# A nanobody against Planctomycetota NapD

The target is the NapD protein from Planctomycetota.

Target sequence: MPTSGLVITFESEISDRDELLRLLRADPMITVGVVQDNKCAIVLESDSKQQDREYWEWIRSLAGVADLQVAFIGFEEGPESEPPA

Starting nanobody, numbered sequentially along the chain: QVQLQESGGGLVQPGGSLRLSCAASGSISSIFEMGWYRQAPGKQRELVAAIYNSGSTLYADSVKGRFTISRDNAKNTVYLQMNSLKPEDTAVYYCTAIYPRRPGKYWGQGTQVTVSS

Backbone model:
Amino acid sequence: MPTSGLVITFESEISDRDELLRLLRADPMITVGVVQDNKCAIVLESDSKQQDREYWEWIRSLAGVADLQVAFIGFEEGPESEPPA
Amino acid sequence: QVQLQESGGGLVQPGGSLRLSCAASGSISSIFEMGWYRQAPGKQRELVAAIYNSGSTLYADSVKGRFTISRDNAKNTVYLQMNSLKPEDTAVYYCTAIYPRRPGKYWGQGTQVTVSS
């Protein structure tokens, strides 16, 4: 499962962001971290690389989001070196 | 996939009101967010208002208290009620839609709003 650390930059002209933060917190794949000024750190844990990229573009397209930067990408370490028994 | 058609734009005096409508080509119940953006000549598009499938709303600071976004799922239509209009509200207004957790933002063709004496 891929894990992405992302930084959302909100539109500066949208000072009341409570509903947008509430929507992000409601998504089971998203963990909201530090919120400071017009930026918000999140961790996205999705089911695949493709779903990760779809989430990134979805978040970038949300009203009130000015930018999304990917801070890190990780993958759950799996048994890729172990054949079935 | 949805097609969006705006209507209700026009010429209005400062302090006046207009209601914009955005008709969708299908049910809007599966759409995550519908919104209104505007673009004045020589400026970048900017968010005006959004309404989410939850019914929650988001407004740009410049329009909060003057504009109200709403939706009517039975008519597959989103509205923008614009009150206390100012010359700086002059722009082409675009309706938008986003589906949940997928790339892609759908745009209408736009409707002109002109606020002038």
């Amino acid at each position: 499962m891929p894990t992405s650390g992302l930084v959302i930059t909100f539109e500066s002209e949208i000072s009341d962001r409570d509903e947008l933060l509430r929507l992000l917190r409601a998504d089971p794949m998203i963990t909201v971290g530090v919120v400071q000024d017009n930026k918000c750190a999140i961790v996205l844990e999705s089911d695949s690389k493709q779903q990760d990229r779809e989430y990134w573009e979805w978040i970038r397209s949300l009203a009130g989001v000015a930018d999304l930067q990917v801070a890190f990408i990780g993958f759950e370490e799996g048994p890729e070196s172990e054949p079935p028994a | 996939q949805v097609q969006l058609q705006e209507s209700g734009g026009g010429l209005v005096q400062p302090g006046g009101s207009l209601r914009l409508s955005c008709a969708a080509s299908g049910s809007i119940s599966s759409i995550f967010e519908m919104g209104w953006y505007r673009q004045a000549p020589g400026k970048q598009r900017e968010l005006v208002a959004a309404i989410y499938n939850s019914g929650s709303t988001l407004y740009a600071d410049s329009v909060k208290g003057r504009f109200t976004i709403s939706r009517d799922n039975a008519k597959n239509t989103v509205y923008l009620q614009m009150n206390s209009l100012k010359p700086e509200d002059t722009a082409v207004y675009y309706c938008t839609a986003i589906y949940p957790r997928r790339p892609g933002k759908y745009w209408g063709q736009g409707t002109q709003v002109t606020v002038s004496s």

All structures and effects described here come from computation, not from experiment.

## CDR3 and CDR1 around target W58 and A63

Design 1 changes Y to D at position 99, in CDR3. With it in place, the binder is predicted to fall far short of the running best, here the starting nanobody. Binder Y99 makes a backbone hydrogen bond to the target's W58, whereas D99 yields no reliable model of the complex. Aspartate has the same backbone atoms, so the ring may matter indirectly, perhaps by supporting the loop's shape. Y99 stays.

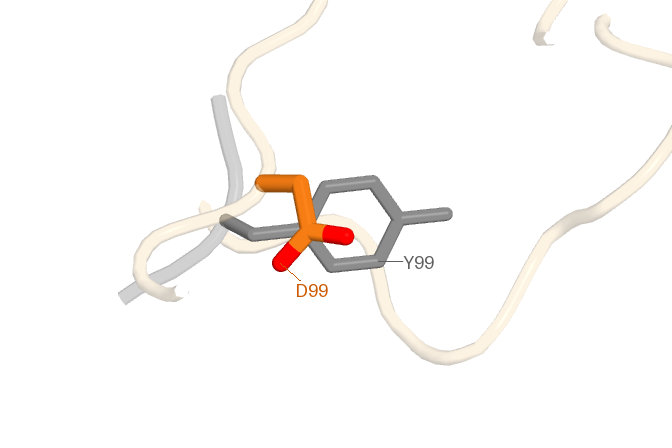
Y to D at position 99, with no target residue near enough to draw; close-ups show the old side chain in gray, the new one in orange and target residues in blue. Dashes in these pictures mark polar contacts in a single prediction; some don't hold up in repeat predictions, and the text doesn't count them.

Design 2 changes E to P at position 33, in CDR1, and the predicted effect on binding is a large decrease. Binder E33 rests against the target's A63 and hydrogen bonds to its backbone. With proline, the binder cannot be placed with any certainty. Proline has no polar side-chain group and restricts the backbone, and either feature could be responsible. E33 stays.

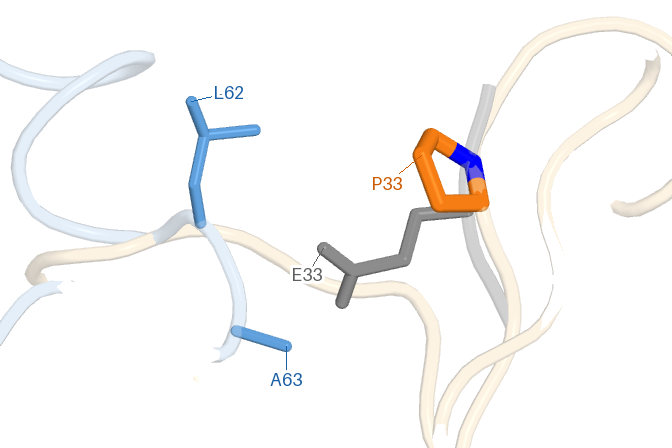
E to P at position 33, overlaid on the earlier pose, with target L62 and A63.

Design 3 changes P to D at position 100, in CDR3. The calculations indicate that this favors complex formation. Old and new residues alike only graze the target's W58, so direct contact does not explain the gain. Farther along the loop, binder K105 now leans against target S61, and removing the rigid proline may let CDR3 settle differently. This design becomes the running best, and D100 is carried forward.

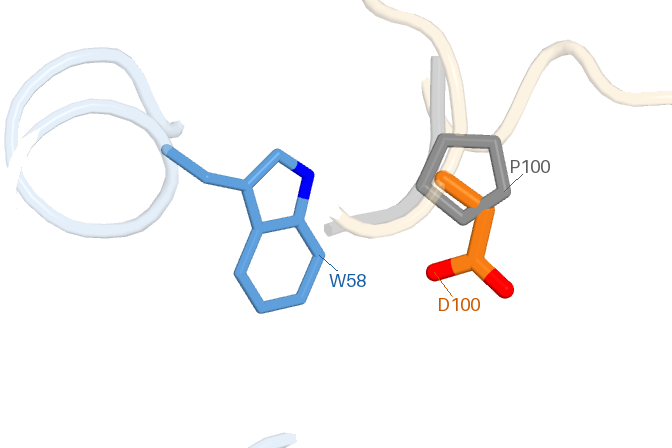
P to D at position 100, beside target W58.

Design 4, R to G at position 101 in CDR3, is computed to be a much worse binder. Binder R101 forms a salt bridge with target D27, hydrogen bonds to target Y55 and lies against the helix residues Y55 and W58. Arginine suits such a site because it offers both a long stem for aromatic rings and a positive tip for an acid. Glycine offers neither, and no dependable pose emerges. R101 stays.

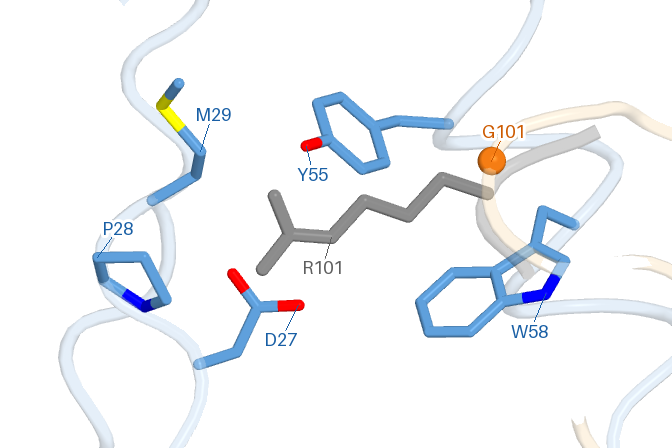
R to G at position 101, overlaid on the earlier pose, with target D27, Y55 and W58 among the neighbors.

Design 5 changes P to F at position 103, also in CDR3, and binding is expected to weaken. Binder P103 sits against the target's E54, while F103 finds no consistent partner. Binder R102 picks up contact with E54, but binder F32 loses target L62, and the hydrogen bonds from binder Y99 to target W58 and from binder R101 to target Y55 disappear. Such scattered losses suggest that this proline holds the loop in a useful shape. It is retained.

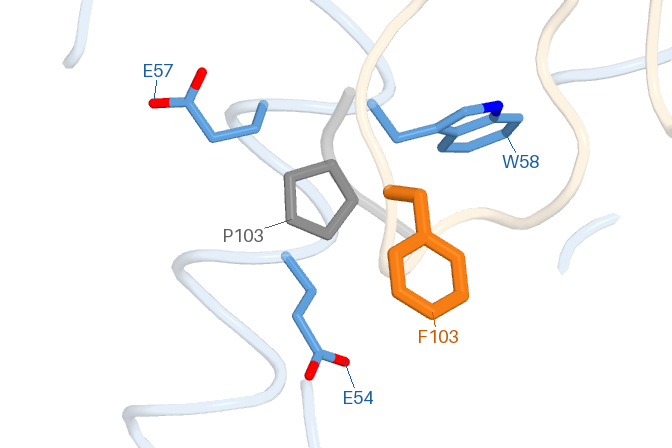
P to F at position 103, with target E54, E57 and W58.

Design 6 changes E to R at position 33, which severely impairs predicted binding. Where binder E33 touches target A63 and bonds to its backbone, R33 gives no credible bound arrangement. Arginine is longer, reverses the charge and donates hydrogen bonds where glutamate accepts them. Together with the proline result, this suggests a specific need for glutamate's reach and acceptor group. E33 stays.

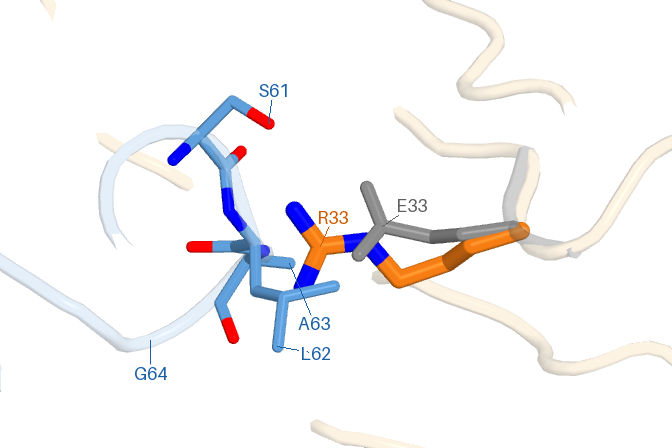
E to R at position 33, overlaid on the earlier pose, with target S61, L62, A63 and G64.

## Beside target I14 and A63

Design 7 changes L to R at position 58, in CDR2, and the modelled binder appears to underperform the running best by a wide margin. Binder L58 nestles against I14 and A63, nonpolar residues from two target loops. With arginine, the complex has no well-defined geometry. A long, charged side chain is probably a poor fit for this small hydrophobic patch, even with the target's acidic D16 and D18 nearby. L58 stays.

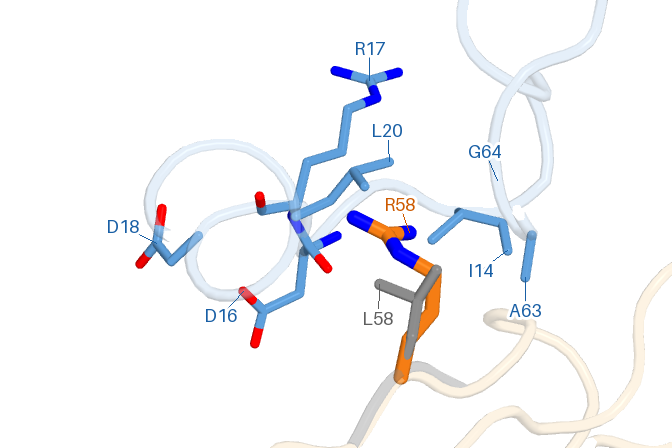
L to R at position 58, overlaid on the earlier pose, with target I14, D16, D18, L20 and A63 among the neighbors.

## CDR3 facing target D27, Y55 and W58

Design 8 changes R to L at position 101, for a large decrease in predicted binding. Leucine could in principle cover part of the target's Y55 and W58, but it cannot reproduce arginine's salt bridge to target D27 or its hydrogen bond to Y55. No trustworthy pose is found, which suggests that hydrophobic bulk alone is not enough here. R101 stays.

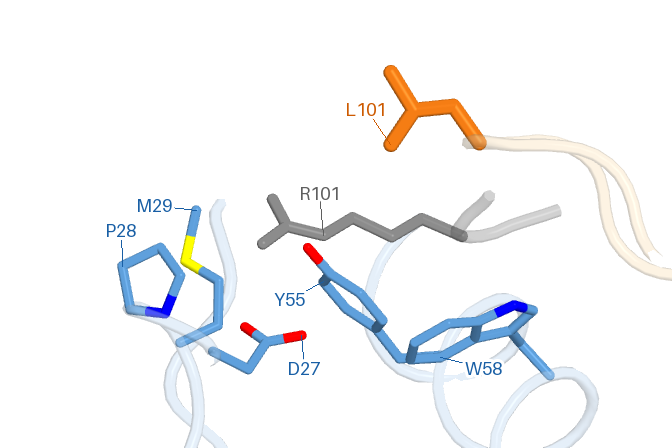
R to L at position 101, overlaid on the earlier pose, with target D27, Y55 and W58 among the neighbors.

Design 9 changes R to Y at position 101. According to the calculations, this disfavors complex formation, though less than glycine or leucine does. Binder Y101 still touches target D27, Y55 and W58, but the salt bridge and hydrogen bond are gone. A long side chain with a polar end seems able to occupy the site without replacing arginine's charge. R101 stays.

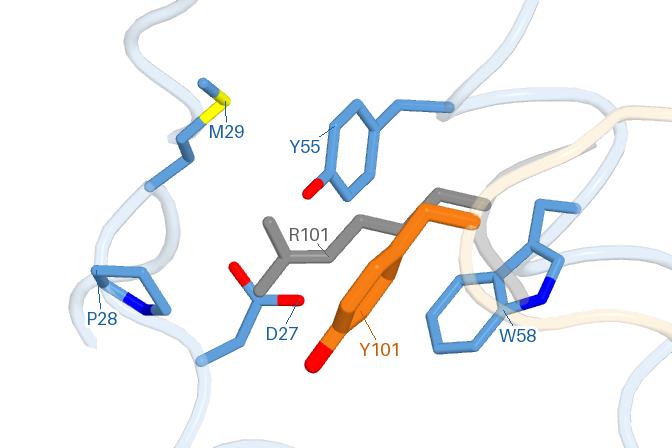
R to Y at position 101, with target D27, P28, M29, Y55 and W58.

Design 10, D to E at position 100, comes out as a far worse binder in the prediction. Binder D100 only skims the target's W58, yet with one extra methylene group the binder no longer docks convincingly. The contacts do not account for this. Since both residues are acidic, the advantage of aspartate is unlikely to be charge alone and may lie in loop geometry. D100 stays.

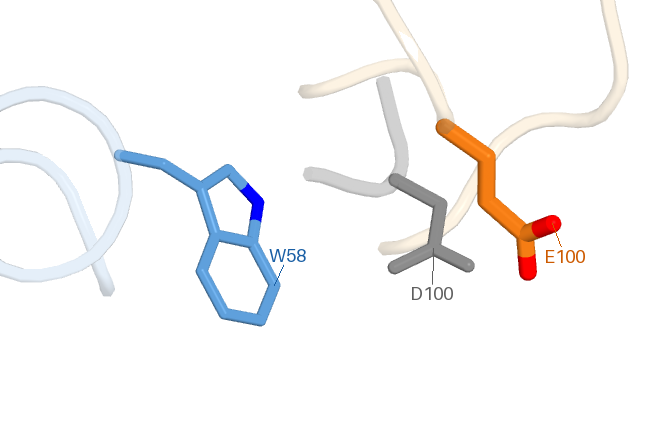
D to E at position 100, overlaid on the earlier pose, beside target W58.

## CDR2 along target E19, L20 and L23

Design 11 changes Y to K at position 52, in CDR2, and the modelled association weakens sharply. In the running best, binder Y52 lies against the target's helical L23 and hydrogen bonds to the backbone of target A63. K52 leaves the binder's placement unresolved. A flexible, charged chain is probably a poor substitute for a flat ring against leucine. The change is dropped.

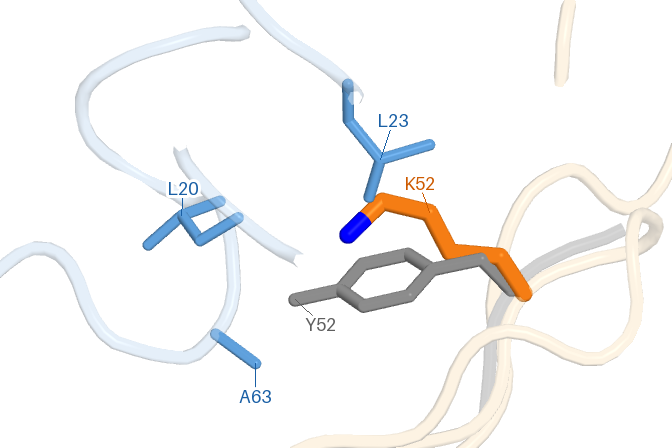
Y to K at position 52, overlaid on the earlier pose, with target L20, L23 and A63.

Design 12 changes Y to F at position 52, which improves predicted binding. Binder F52 keeps the contact with target L23 and, having no hydroxyl, gives up the hydrogen bond to target A63. Read alongside lysine, this points to the ring as the useful part. The hydroxyl may cost more to strip of water than its bond repays. This design becomes the running best, carrying D100 and F52.

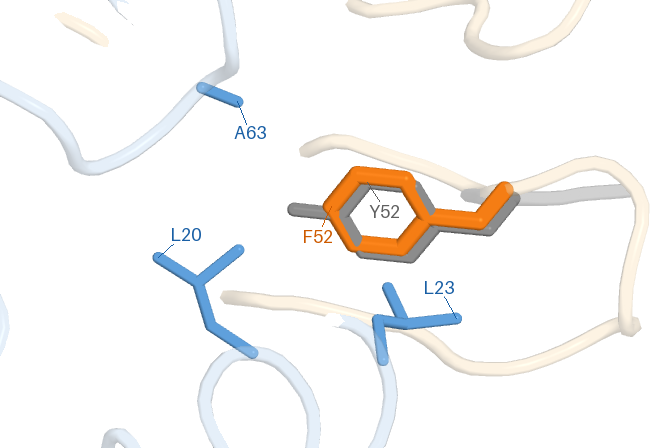
Y to F at position 52, with target L20, L23 and A63.

Design 13 changes S to G at position 56, in CDR2, and the binder is predicted to outbind the running best. Binder S56 touches and hydrogen bonds to the target's E19, whereas G56 hardly reaches it. Its neighbors take over: binder S54 now hydrogen bonds to E19, and binder F52 gains contact with the same residue. Glycine's small size and backbone freedom may let the CDR2 turn sit better against the helix. G56 joins D100 and F52 in the new running best.

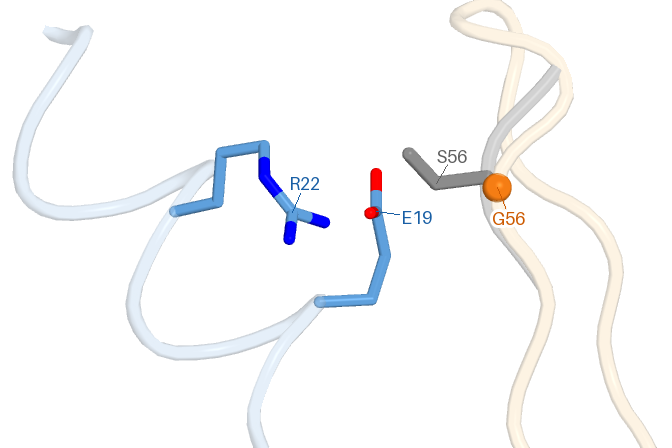
S to G at position 56, with target E19 and R22.

Design 14 changes L to F at position 58, and the computed result is a large drop in binding. Binder L58 by now touches target I14, L20 and A63. F58 keeps all three and adds target G64, so the contacts alone do not explain the loss. The larger, rigid ring may crowd a space that fits leucine. With arginine also faring badly, this position appears to need the right size as well as nonpolar character. L58 stays.

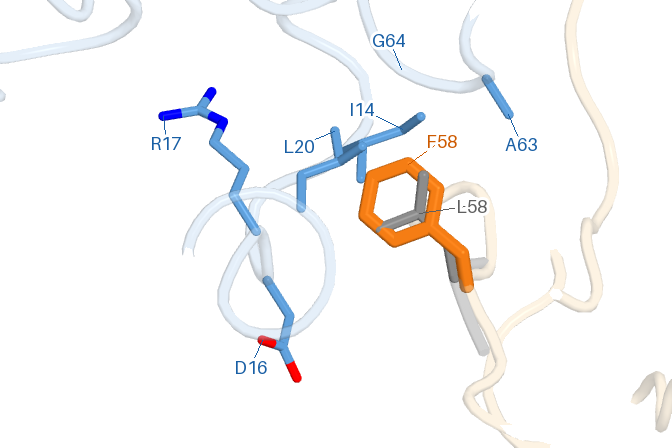
L to F at position 58, with target I14, L20, A63 and G64 among the neighbors.

## The target's D27 site and E19 helix

Design 15 changes R to Q at position 101, which the calculations find unfavorable for complex formation. In the running best, binder R101 pairs its charge with target D27 and lies along target Y55 and W58. Q101 keeps both aromatic contacts and hydrogen bonds to D27 and Y55, but these neutral bonds apparently do not make up for the salt bridge. Glutamine and tyrosine, both polar at the tip, lose less than glycine and leucine, and all four lack the positive charge. R101 stays.

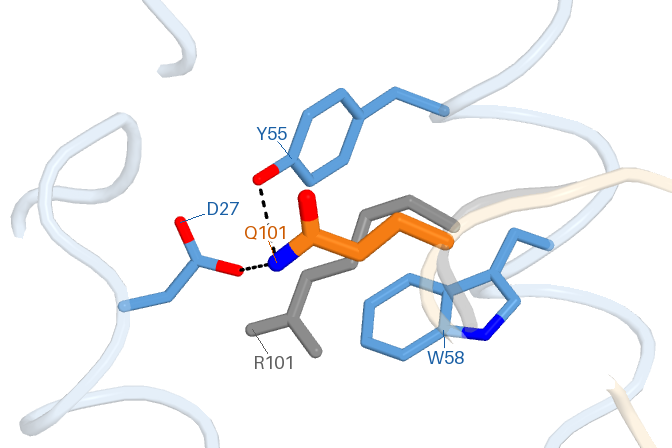
R to Q at position 101, with target D27, Y55 and W58.

Design 16, G to N at position 56, is modelled as a worse binder. Unlike glycine, binder N56 presses against target E19 and hydrogen bonds to its backbone, and binder T57 adds a backbone hydrogen bond to E19. In exchange, binder F52 and S54 lose their interactions with E19, and binder P103 loses target E57. As with serine, a side chain here engages E19 directly but seems to displace a more favorable arrangement of its neighbors. G56 stays.

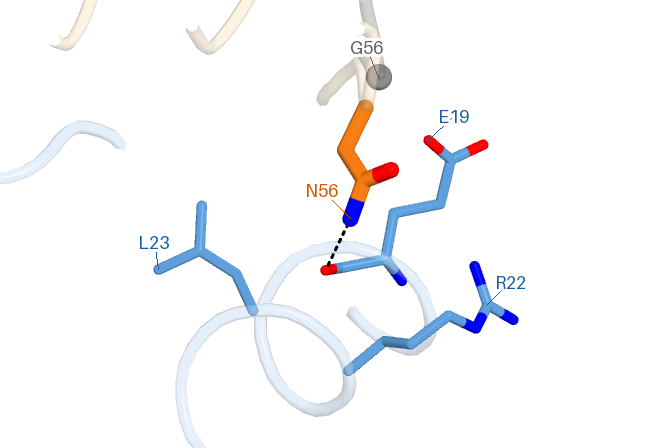
G to N at position 56, with target E19, R22 and L23.

## The patch around target L62 and A63

Design 17 changes F to W at position 32, in CDR1, and the binder's hold on the target is expected to loosen. Binder F32 spans three hydrophobic target residues, L23 and W58 from the helices and L62 from a loop. W32 keeps the first two and loses L62. The larger indole probably cannot sit at the angle that lets phenylalanine meet all three. F32 stays.

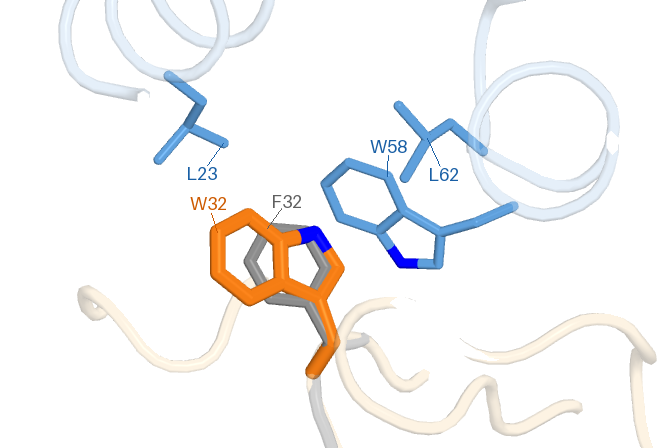
F to W at position 32, with target L23, W58 and L62.

Design 18 changes E to Y at position 33, which greatly impairs computed binding. Binder Y33 touches target L62 as well as A63, but glutamate's hydrogen bond to the A63 backbone is lost, as is the contact between binder framework residue D61 and target I14. Added surface evidently does not compensate. Proline, arginine and tyrosine all lack the carboxylate, which supports the inference that this group matters. E33 stays.

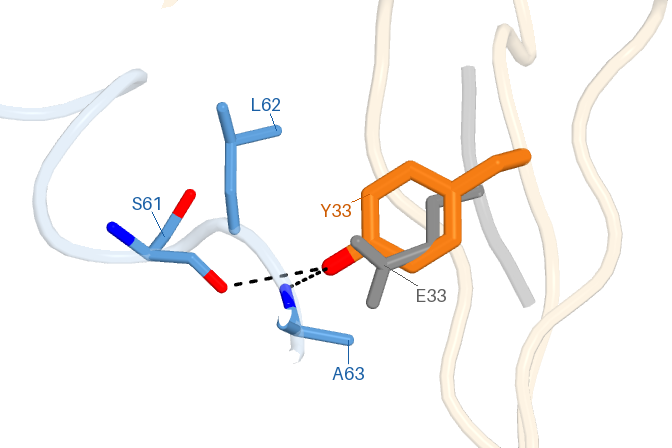
E to Y at position 33, with target S61, L62 and A63.

Design 19 applies L to R at position 58 again, now alongside F52 and G56. The binder is predicted to trail the running best by a long way. Leucine's contacts with target I14, L20 and A63 give way to a complex that cannot be modelled reliably. The nearby CDR2 changes do not appear to make this hydrophobic patch any more tolerant of arginine. L58 stays.

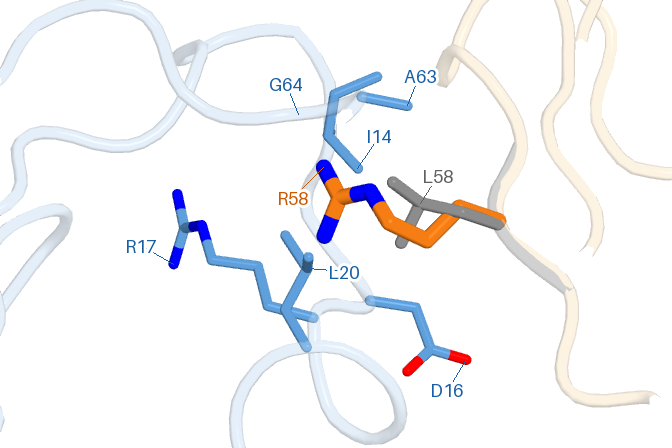
L to R at position 58, overlaid on the earlier pose, with target I14, D16, L20 and A63 among the neighbors.

## What this target wants from a binder

The best design overall is design 13, which combines P to D at position 100, Y to F at position 52 and S to G at position 56. It is predicted to bind far better than the starting nanobody, and its interface is modelled with confidence.

Final sequence: QVQLQESGGGLVQPGGSLRLSCAASGSISSIFEMGWYRQAPGKQRELVAAIFNSGGTLYADSVKGRFTISRDNAKNTVYLQMNSLKPEDTAVYYCTAIYDRRPGKYWGQGTQVTVSS

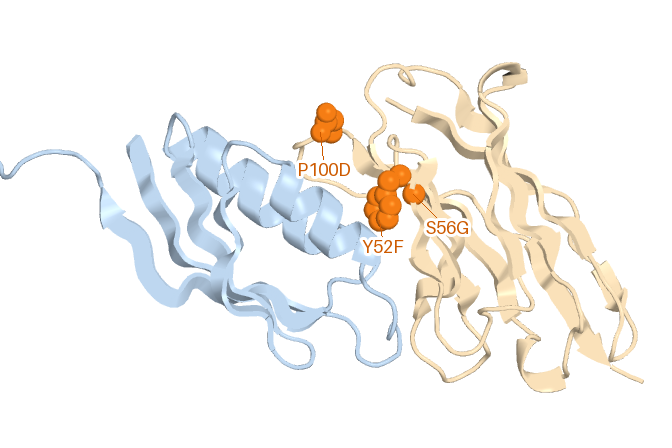
The whole final complex, with the target in pale blue, the binder in pale orange and the side chains that differ from the start as orange spheres.

The predictions favor closely sized nonpolar side chains over the target's I14, L20, L23, W58, L62 and A63. On the binder, that means phenylalanine at positions 32 and 52 and leucine at 58. Two charged binder residues complete this core: R101, which pairs with target D27 while lying along Y55 and W58, and E33, which bonds to the backbone of target A63.

The predictions also favor residues that probably act through loop shape. These are binder Y99, D100 and P103 in CDR3, and G56 in CDR2, with which binder S54 and F52 engage target E19.

Other contacts are present in the final model but untested. In the binder's framework, L47 meets target I14 and A63, D61 bonds to the target loop at E13 and S15, and K64 forms a salt bridge with target D16. Binder I98 and K105 both touch target S61.

The predictions argue against larger rings at binder positions 32 and 58, positive charge at 33, 52 or 58, giving up the carboxylate at 33 or the charge at 101, and lengthening the acid at 100. An extra hydrogen bond or wider contact is no guarantee of better predicted binding here, and two of the three favored changes remove a hydrogen-bonding group.